# Reviewing a nanobody against the enamine deaminase RidA

The target is the Actinomycetes enamine deaminase RidA, of the YjgF/YER057c/UK114 family.

Target sequence: MTAADDRAGDGAGDGGAVPSSDPRPHIERTNPPRLSPPTGFSHAVTATGSRIVFLAGQTALNAEGTIVGATLTDQFELALTNLLTALEASGGTPAELTRVTVYTTDVAAYRTEARGLGAVWRRHARRDYPAMAVIGVSRLWDEEALVELDGIAVLP

Starting nanobody, with each chain numbered sequentially as shown: EVQLVESGGGLVQAGGSLRLFCAASGFTFSDAAMAWLRQAPGKRREWVADILTDGKTDYADSVKDRFTISRDNAKNTVSLQMNSLKPEDTAIYFCARERPKVIYAIIDRETVYGYWGQGTQVTVSS

In silico complex, binder last:
């Protein structure tokens, strides 16, 4: 048994029924004690898998092409669900996000709403925190956009 | 030294009410976000409610509209009014204080409250 084998050892049935053969990539989240303790992100994410998904930046753009949401938190939620929709279409789940970059036009509002943003993240992606950065920008493509998320995932 | 002392726990019938109190000392109380956490038998500690330095409050979905958190900066106290109690509310309740330096991209309410007291037991019988 090599290190590359899936743990399908209890798959005793026909060759087509291997319940333990649904591999997810190995995702390891590392928060060294010498760095400040994080909340809502990982200092490093190491992933082993065969496919890398590069997710385009998403804003609170609805299907009609309009930015929606009155608050930064409302826009963050739609932007996150748009990002996760693209990930799902690629065969991924939120646990497979390794890197997310957040761009915001209003860092002060972002910091003030960070607990609400955490609740949004918990609802859609649980506690599977990628490596993250939050970066203030003067303007996003659409003037009404307050936040944009992009990301990277690793799949089997 | 930071001290957080909870009181007001006890045994109460389902549908009843209870008010918890927390006395805080050893830090500038008005500068810290405060919370109530709880831990039921066999479960991990979870966030129940928080109140920020500007008085803004928020609640876990399971307690929303039944619990009310409040603070009194003159007395250095935090309170939790618990109404319409259910057996599922049975837990040790902890008063908690925000870590003074937080690095975040978003805030996870279960990890941002880094100091807590000994706790007070709440038992809700059916």
């Amino acid at each position: 048994m090599t290190a590359a084998d899936d743990r399908a050892g209890d798959g005793a049935g026909d060759g087509g029924a291997v319940p333990s053969s649904d591999p997810r990539p190995h995702i390891e989240r590392t928060n060294p004690p010498r760095l400040s303790p994080p909340t809502g992100f990982s200092h490093a994410v190491t992933a082993t898998g065969s496919r890398i998904v590069f997710l385009a930046g998403q804003t609170a753009l609805n299907a009609e092409g309009t930015i929606v949401g009155a608050t930064l938190t409302d826009q963050f939620e739609l932007a996150l669900t748009n990002l996760l929709t693209a990930l799902e279409a690629s065969g991924g789940t939120p646990a497979e996000l390794t890197r997310v970059t957040v761009y915001t036009t209003d860092v002060a509002a972002y910091r003030t709403e960070a607990r609400g943003l955490g609740a949004v993240w918990r609802r859609h992606a649980r506690r599977d925190y990628p490596a993250m950065a939050v970066i203030g920008v003067s303007r996003l493509w659409d003037e009404e956009a307050l936040v944009e998320l992009d990301g990277i995932a690793v799949l089997p | 030294e930071v001290q957080l002392v909870e009181s007001g726990g006890g045994l109460v019938q389902a549908g009843g009410s209870l008010r918890l109190f927390c006395a805080a000392s050893g830090f500038t109380f008005s500068d810290a976000a405060m919370a109530w956490l709880r831990q039921a038998p066999g479960k991990r500690r979870e966030w129940v409610a928080d109140i920020l330095t500007d008085g803004k409050t928020d609640y876990a979905d399971s307690v929303k509209d039944r619990f009310t958190i409040s603070r009194d900066n003159a007395k250095n106290t935090v309170s939790l009014q618990m109404n319409s109690l259910k057996p599922e509310d049975t837990a040790i309740y902890f008063c908690a204080r925000e870590r003074p330096k937080v690095i975040y991209a978003i805030i996870d309410r279960e990890t941002v409250y880094g100091y807590w007291g000994q706790g007070t037991q709440v038992t809700v019988s059916s």

All structures and binding outcomes here are computed, so experiments might tell a different story.

## The CDR3 tip and its flanks

Trial 1 makes two replacements in the binder's CDR3, Tyr104→Ala and Val112→Tyr. Tyr104 rests against target Thr39 and Ala114, while Val112 only grazes target Thr39 and Arg115.

Predicted affinity falls sharply, and the starting design remains the reference, the best design so far. The variant cannot be placed reliably on the target. Losing the ring at 104 or crowding position 112 could each be responsible.

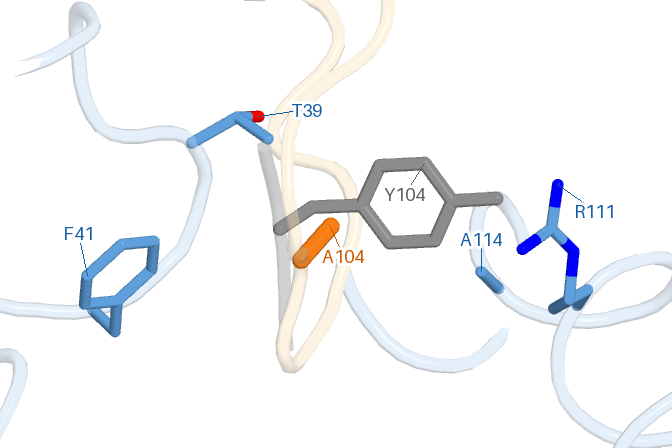
Binder Tyr104→Ala, with the old side chain gray, the new one orange, and target Thr39, Phe41, Arg111 and Ala114 blue. The close-ups each come from a single predicted structure, whose polar contacts are dashed; the text goes by what most predictions agree on, which may be fewer bonds.

Trial 2 combines binder Ile106→Leu and Arg109→Gln. Ile106 sits in a largely hydrophobic pocket formed by target Gly40, Leu117, Gly118, Trp121 and Tyr129. Arg109 lies against target Arg115 and hydrogen-bonds to its backbone, bringing like charges together.

Predicted affinity rises, and both replacements enter the reference. Leu106 keeps the pocket contacts and also reaches target Met132 and Phe76, though the latter contact does not persist in later models. Gln109 hydrogen-bonds to target Arg122, which also gains contacts with binder Ile107 and Asp108. Better pocket fit and less charge repulsion are both plausible, but their contributions cannot be separated.

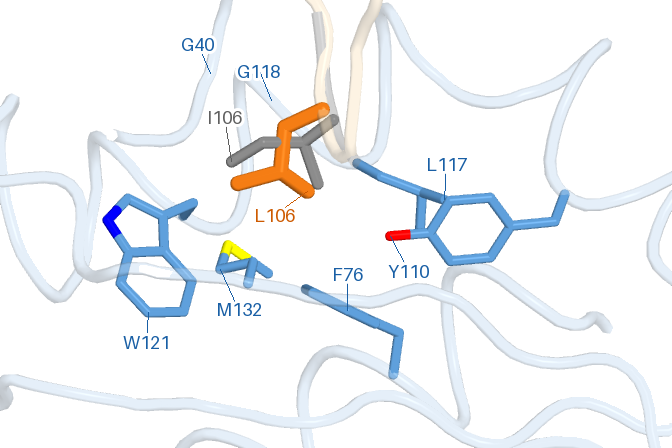
Binder Ile106→Leu among target Phe76, Leu117, Trp121 and Met132.

Trial 3 lengthens an acidic binder side chain with Asp108→Glu. The aspartate forms salt bridges with target Arg122 and Arg127 and hydrogen-bonds to target Tyr129, while its backbone bonds to target Thr39.

The result is a steep fall in predicted affinity, and Asp108 stays. No dependable binding geometry emerges. Since the charge is unchanged, the extra methylene probably puts the carboxylate out of register with its partners.

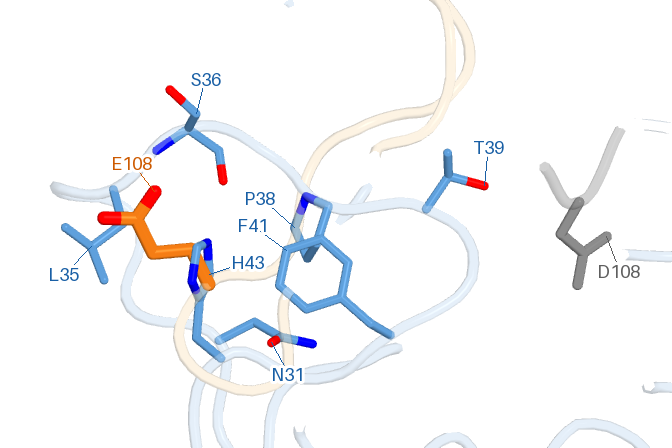
Binder Asp108→Glu, overlaid on the reference pose, with target Pro38, Thr39 and Phe41.

## Around target Arg115, Thr39 and Met132

Trial 4 tests Ala33→Thr in the binder's CDR1, where alanine makes only marginal contact with target Arg115.

Predicted affinity falls far below the reference. Threonine is just as marginal a contact, but CDR3 changes: binder Ile103 loses its backbone bond to target Pro37, binder Arg99 gains a bond there, and binder Ala105 leaves target Phe41. The branched side chain may disturb how CDR3 sits, although the local contacts do not explain so large a loss.

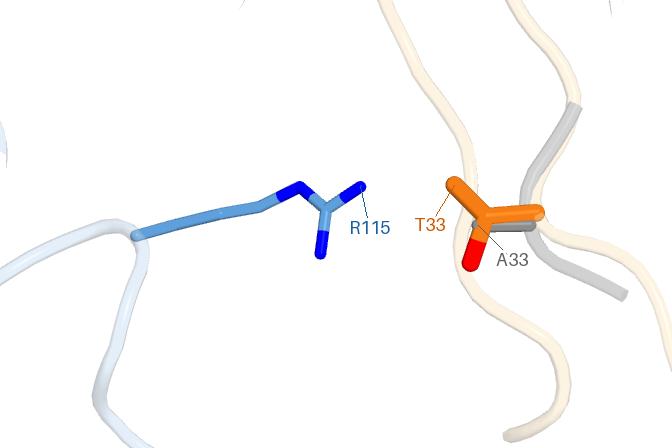
Binder Ala33→Thr beside target Arg115.

In trial 5, Thr111→Asp replaces a CDR3 residue that hydrogen-bonds to target Thr39.

A large fall in predicted affinity follows, so threonine is kept. Asp111 touches target Thr39 without that hydrogen bond, the binder shifts position, and its Ala105 gains a backbone bond to the same threonine. A carboxylate cannot donate a hydrogen bond as a hydroxyl can, which may account for the loss.

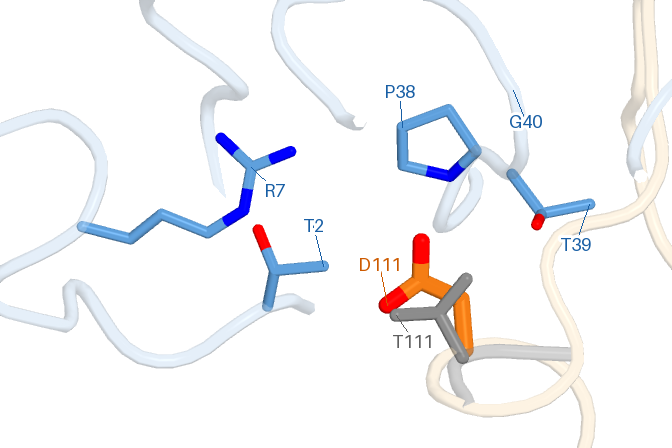
Binder Thr111→Asp near target Pro38, Thr39 and Gly40.

Trial 6 introduces Ala105→Arg in the binder. Alanine contacts target Phe41 and Met132, and its backbone hydrogen-bonds to target Tyr110.

Predicted affinity rises, making this variant the reference. Arginine preserves those contacts, extends along the target strand to Ala133 and Val134, and hydrogen-bonds to the backbone of target Met132. Its long aliphatic stem and polar tip appear well matched to a strand that offers both packing surface and an available backbone partner.

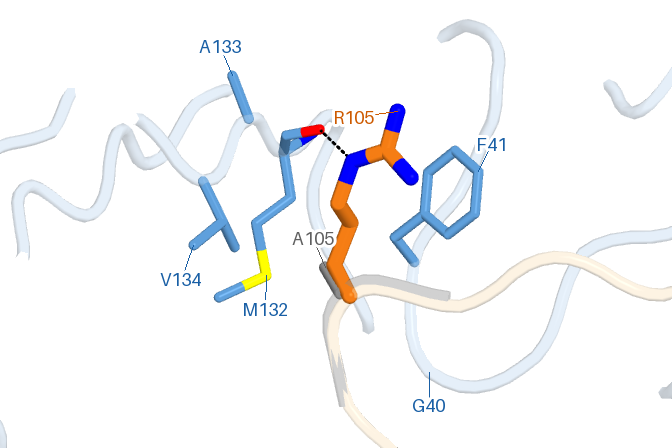
Binder Ala105→Arg with target Phe41, Met132, Ala133 and Val134.

## The CDR3 base and the face around target Phe41

Trial 7 makes the replacement Tyr115→Asn at the base of the binder's CDR3. This tyrosine has no consistent contact with the target.

Predicted affinity falls heavily, and the reference stands. The variant has no trustworthy bound pose, so contacts offer no explanation. The ring may support the nanobody's own loop conformation.

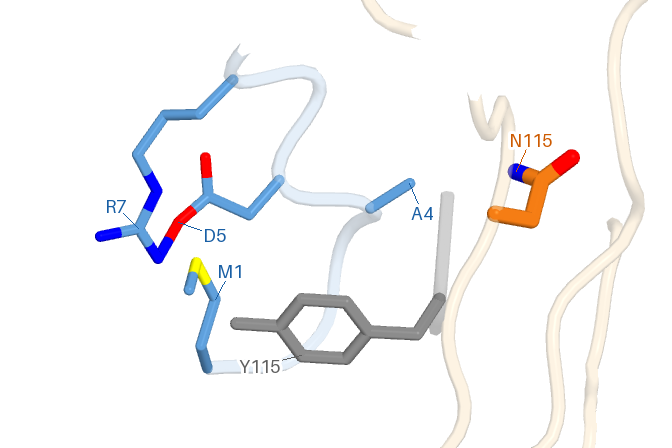
Binder Tyr115→Asn, overlaid on the reference pose, with target Met1, Ala4, Asp5 and Arg7.

Trial 8 pairs Asp50→Gln in CDR2 with Ile103→Phe in CDR3. Asp50 forms a salt bridge with target Arg115. Ile103 lies against target Ser36 and Phe41 and makes backbone-to-backbone hydrogen bonds with target Pro37 and Thr39.

Together they bring a sharp fall in predicted affinity, and neither is kept. Gln50 offers target Arg115 a hydrogen bond in place of the salt bridge. Phe103 adds contact with target His43 but loses the bond to Pro37. Weaker charge pairing, a displaced backbone or both could be the cause.

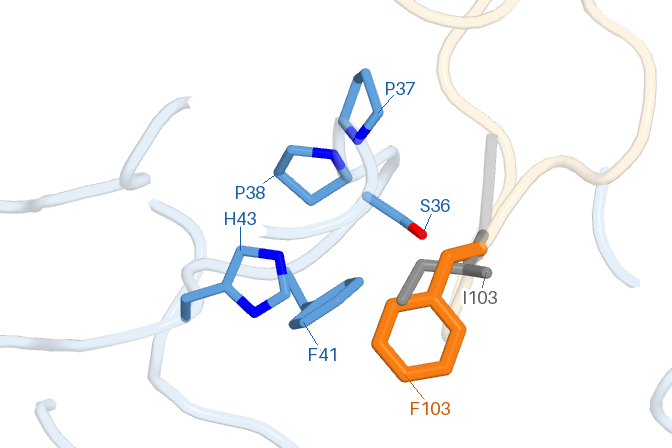
Binder Ile103→Phe with target Ser36, Pro37, Phe41 and His43.

Trial 9 tries binder Arg105→Leu, replacing the side chain that covers target Phe41 and Met132 through Val134 and bonds to the Met132 backbone.

Predicted affinity falls, and arginine stays. Leucine touches the same residues but cannot make the side-chain hydrogen bond. The salt bridge from binder Glu98 to target Arg115 also disappears. This suggests that arginine's polar tip contributes something that packing alone does not supply.

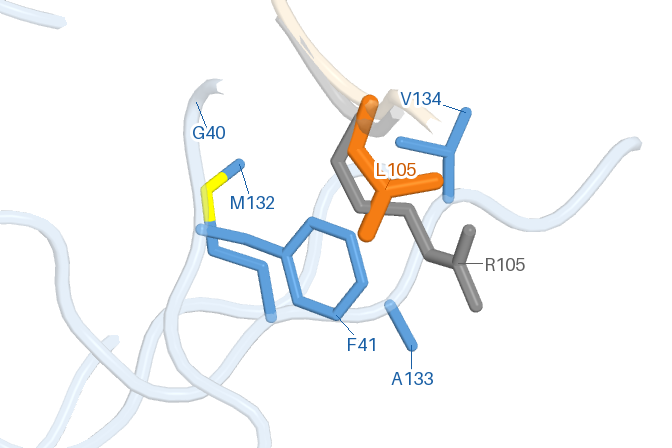
Binder Arg105→Leu beside target Phe41, Met132, Ala133 and Val134.

## The target helix and its pocket

Trial 10 exchanges a polar binder residue for a hydrophobic one with Gln109→Met. In the reference, the glutamine hydrogen-bonds to target Arg122.

With methionine, predicted affinity falls. The new side chain gives up that bond and settles against target Arg115, which loses its contacts with binder Leu52 and Glu98. Binder Leu106 also parts from target Gly118. A new salt bridge between binder Glu110 and target Arg127 apparently does not make up for these losses.

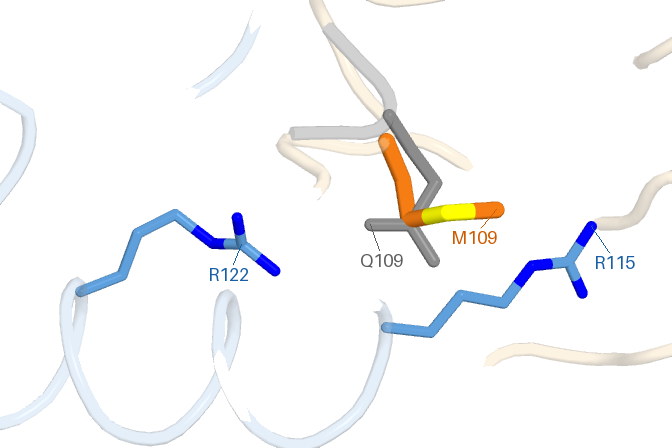
Binder Gln109→Met with target Arg115 and Arg122.

Trial 11 places binder Leu106→Phe in the pocket, where leucine contacts target Gly40, Leu117, Gly118, Trp121, Tyr129 and Met132.

Predicted affinity falls steeply, and leucine is retained. Phenylalanine meets the same pocket residues, while binder Arg105 gains a backbone bond to target Thr39 and binder Glu98 loses its bridge to target Arg115. The pocket contacts alone do not explain the result. A rigid, bulkier ring may fit only by pushing the surrounding loop out of place.

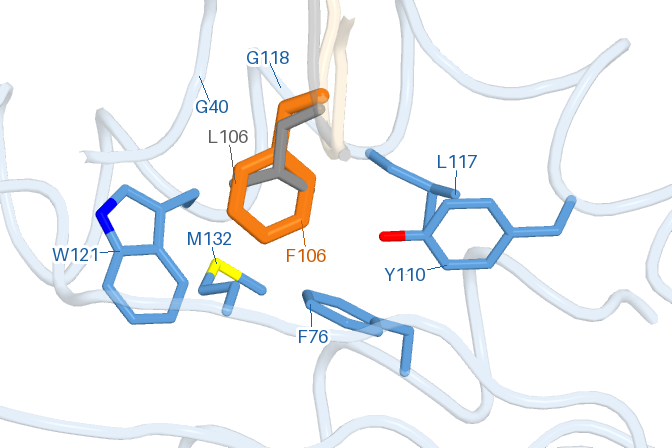
Binder Leu106→Phe among target Phe76, Leu117, Trp121 and Met132.

Trial 12 applies Asp108→Tyr to the binder residue that links target Arg122, Arg127, Tyr129 and Thr39.

The fall in predicted affinity is large, and no reliable complex is obtained. Tyrosine removes the negative charge and adds bulk. Taken with the glutamate result, this suggests that the site needs a side chain that is both short and acidic.

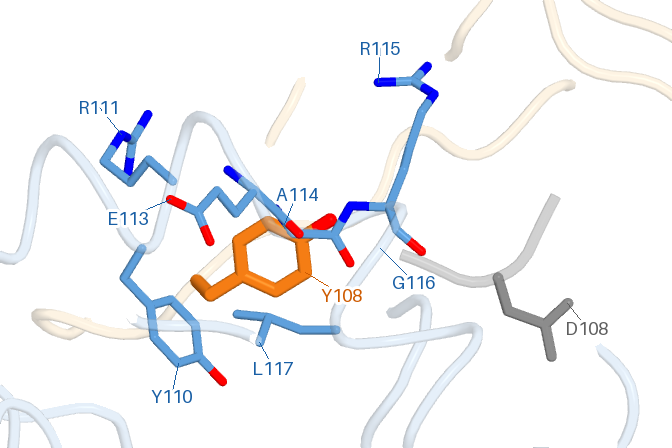
Binder Asp108→Tyr, overlaid on the reference pose, with target Tyr110, Ala114, Arg115 and Leu117.

## Along the target loop at Pro37

Trial 13 changes only side-chain branching, with binder Ile103→Leu. Isoleucine touches target Ser36 and Phe41 while its backbone pairs with target Pro37 and Thr39.

Predicted affinity falls relative to the reference. Leucine maintains the packing and the bond to target Thr39 but loses the one to Pro37, as phenylalanine did in trial 8. Isoleucine's branch next to the main chain may help hold the extended shape that this pairing needs.

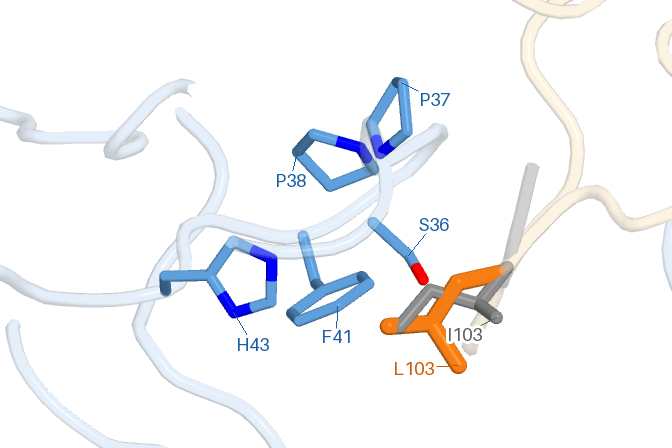
Binder Ile103→Leu near target Ser36, Pro37, Phe41 and His43.

Trial 14 combines Lys101→Phe and Gly114→Asn in CDR3. Lys101 just brushes target Ser36 and Pro37, and Gly114 makes no lasting target contact.

Predicted affinity falls by a wide margin, leaving the reference unchanged. The variant's placement is too uncertain to assign contacts. An exposed aromatic ring or the loss of glycine's backbone freedom might alter the loop, but neither replacement is tested alone.

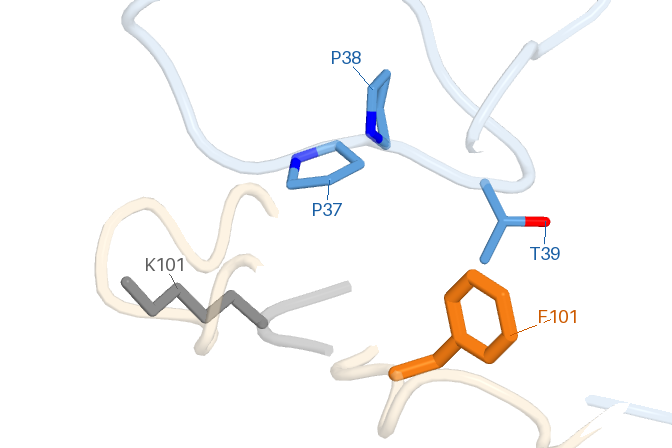
Binder Lys101→Phe, overlaid on the reference pose, with target Pro37, Pro38 and Thr39.

## Around the target arginines

Trial 15 puts a negative charge near the target's arginines through binder Gln109→Asp. The glutamine's hydrogen-bond partner is target Arg122.

Predicted affinity falls, so glutamine remains. Aspartate instead forms a salt bridge with target Arg115, which gains contact with binder Trp47 but loses binder Leu52 and Glu98. As with methionine, engaging Arg115 from this position seems to displace existing partners while sacrificing the bond to Arg122. An added salt bridge need not be a net gain.

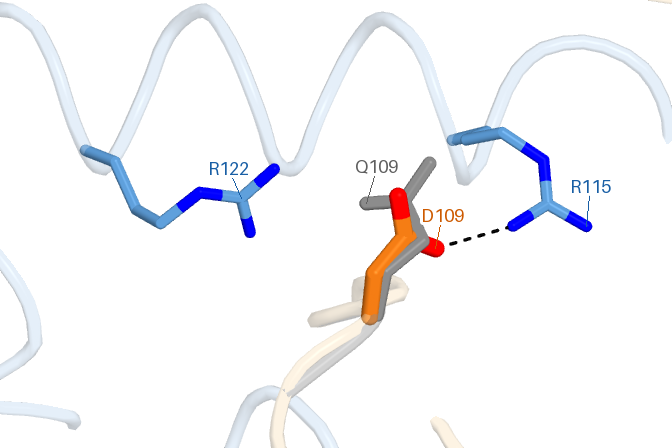
Binder Gln109→Asp with target Arg115 and Arg122.

Trial 16 joins binder Glu98→Asp with Arg105→Ile. Glu98 makes a salt bridge with target Arg115, and Arg105 runs along the target strand, bonding to the Met132 backbone.

Predicted affinity falls greatly, and both replacements are dropped. Asp98 has no stable target contact, and binder Tyr113 also loses its hydrogen bond to target Arg115. Ile105 keeps the packing but lacks the bond to target Met132. The shorter acid probably cannot reach its partner, though the loss cannot be divided between the two changes.

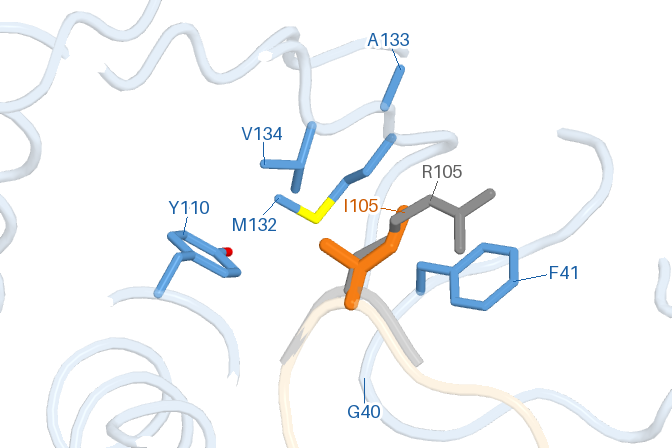
Binder Arg105→Ile with target Phe41, Tyr110, Met132 and Val134.

Trial 17 changes adjacent binder residues with Ile107→Glu and Asp108→Trp. Ile107 rests on target Ala114 and Arg115, and its backbone bonds to target Ala114 and Arg122. Asp108 engages target Thr39, Arg122, Arg127 and Tyr129.

Here predicted affinity falls sharply, with no credible bound arrangement, and the reference holds. The pair puts a charge at a packing position and a large ring in place of the short acid. The result fits the earlier trials at 108, but says little about Glu107 by itself.

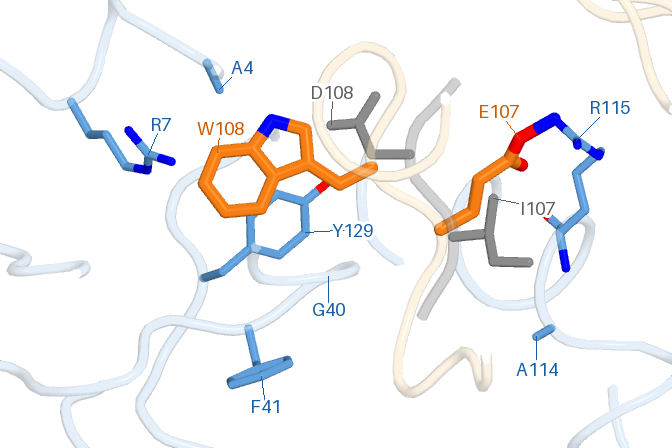
Binder Ile107→Glu and Asp108→Trp with target Phe41, Ala114, Arg115 and Tyr129.

## The whole interface

The best design is the reference from trial 6, carrying Ala105→Arg, Ile106→Leu and Arg109→Gln. Its predicted affinity is far above that of the starting nanobody, and its interface is modelled with moderate confidence.

Final sequence: EVQLVESGGGLVQAGGSLRLFCAASGFTFSDAAMAWLRQAPGKRREWVADILTDGKTDYADSVKDRFTISRDNAKNTVSLQMNSLKPEDTAIYFCARERPKVIYRLIDQETVYGYWGQGTQVTVSS

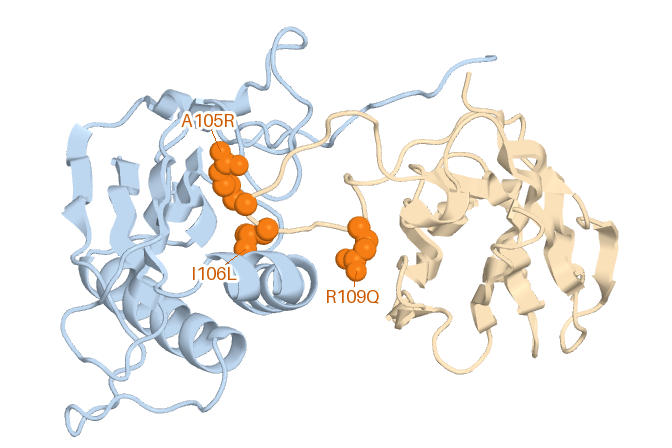
The final complex, with the target pale blue, the binder pale orange, and the side chains that differ from the start as orange spheres.

The predictions favor an interface carried by binder residues 103 to 109. Branched Ile103 pairs with the target loop at Pro37 and Thr39, and long, hydrogen-bonding Arg105 follows the target strand at Met132. Aliphatic Leu106 fills the pocket beside target Trp121, while Tyr104 and Ile107, neither tested alone, cover target Ala114. Short, acidic Asp108 bridges target Arg122 and Arg127, and neutral, polar Gln109 adds a bond to Arg122.

Around this core, the predictions favor keeping binder Asp50 and Glu98 paired with target Arg115, and the Thr111 hydroxyl beside target Thr39. They disfavor aromatic bulk at binder positions 106 and 108, a longer acid at 108, and side chains at 109 that compete for target Arg115. They also favor preserving binder Ala33 and Tyr115, where replacements cost much predicted affinity despite little or no direct contact with the target.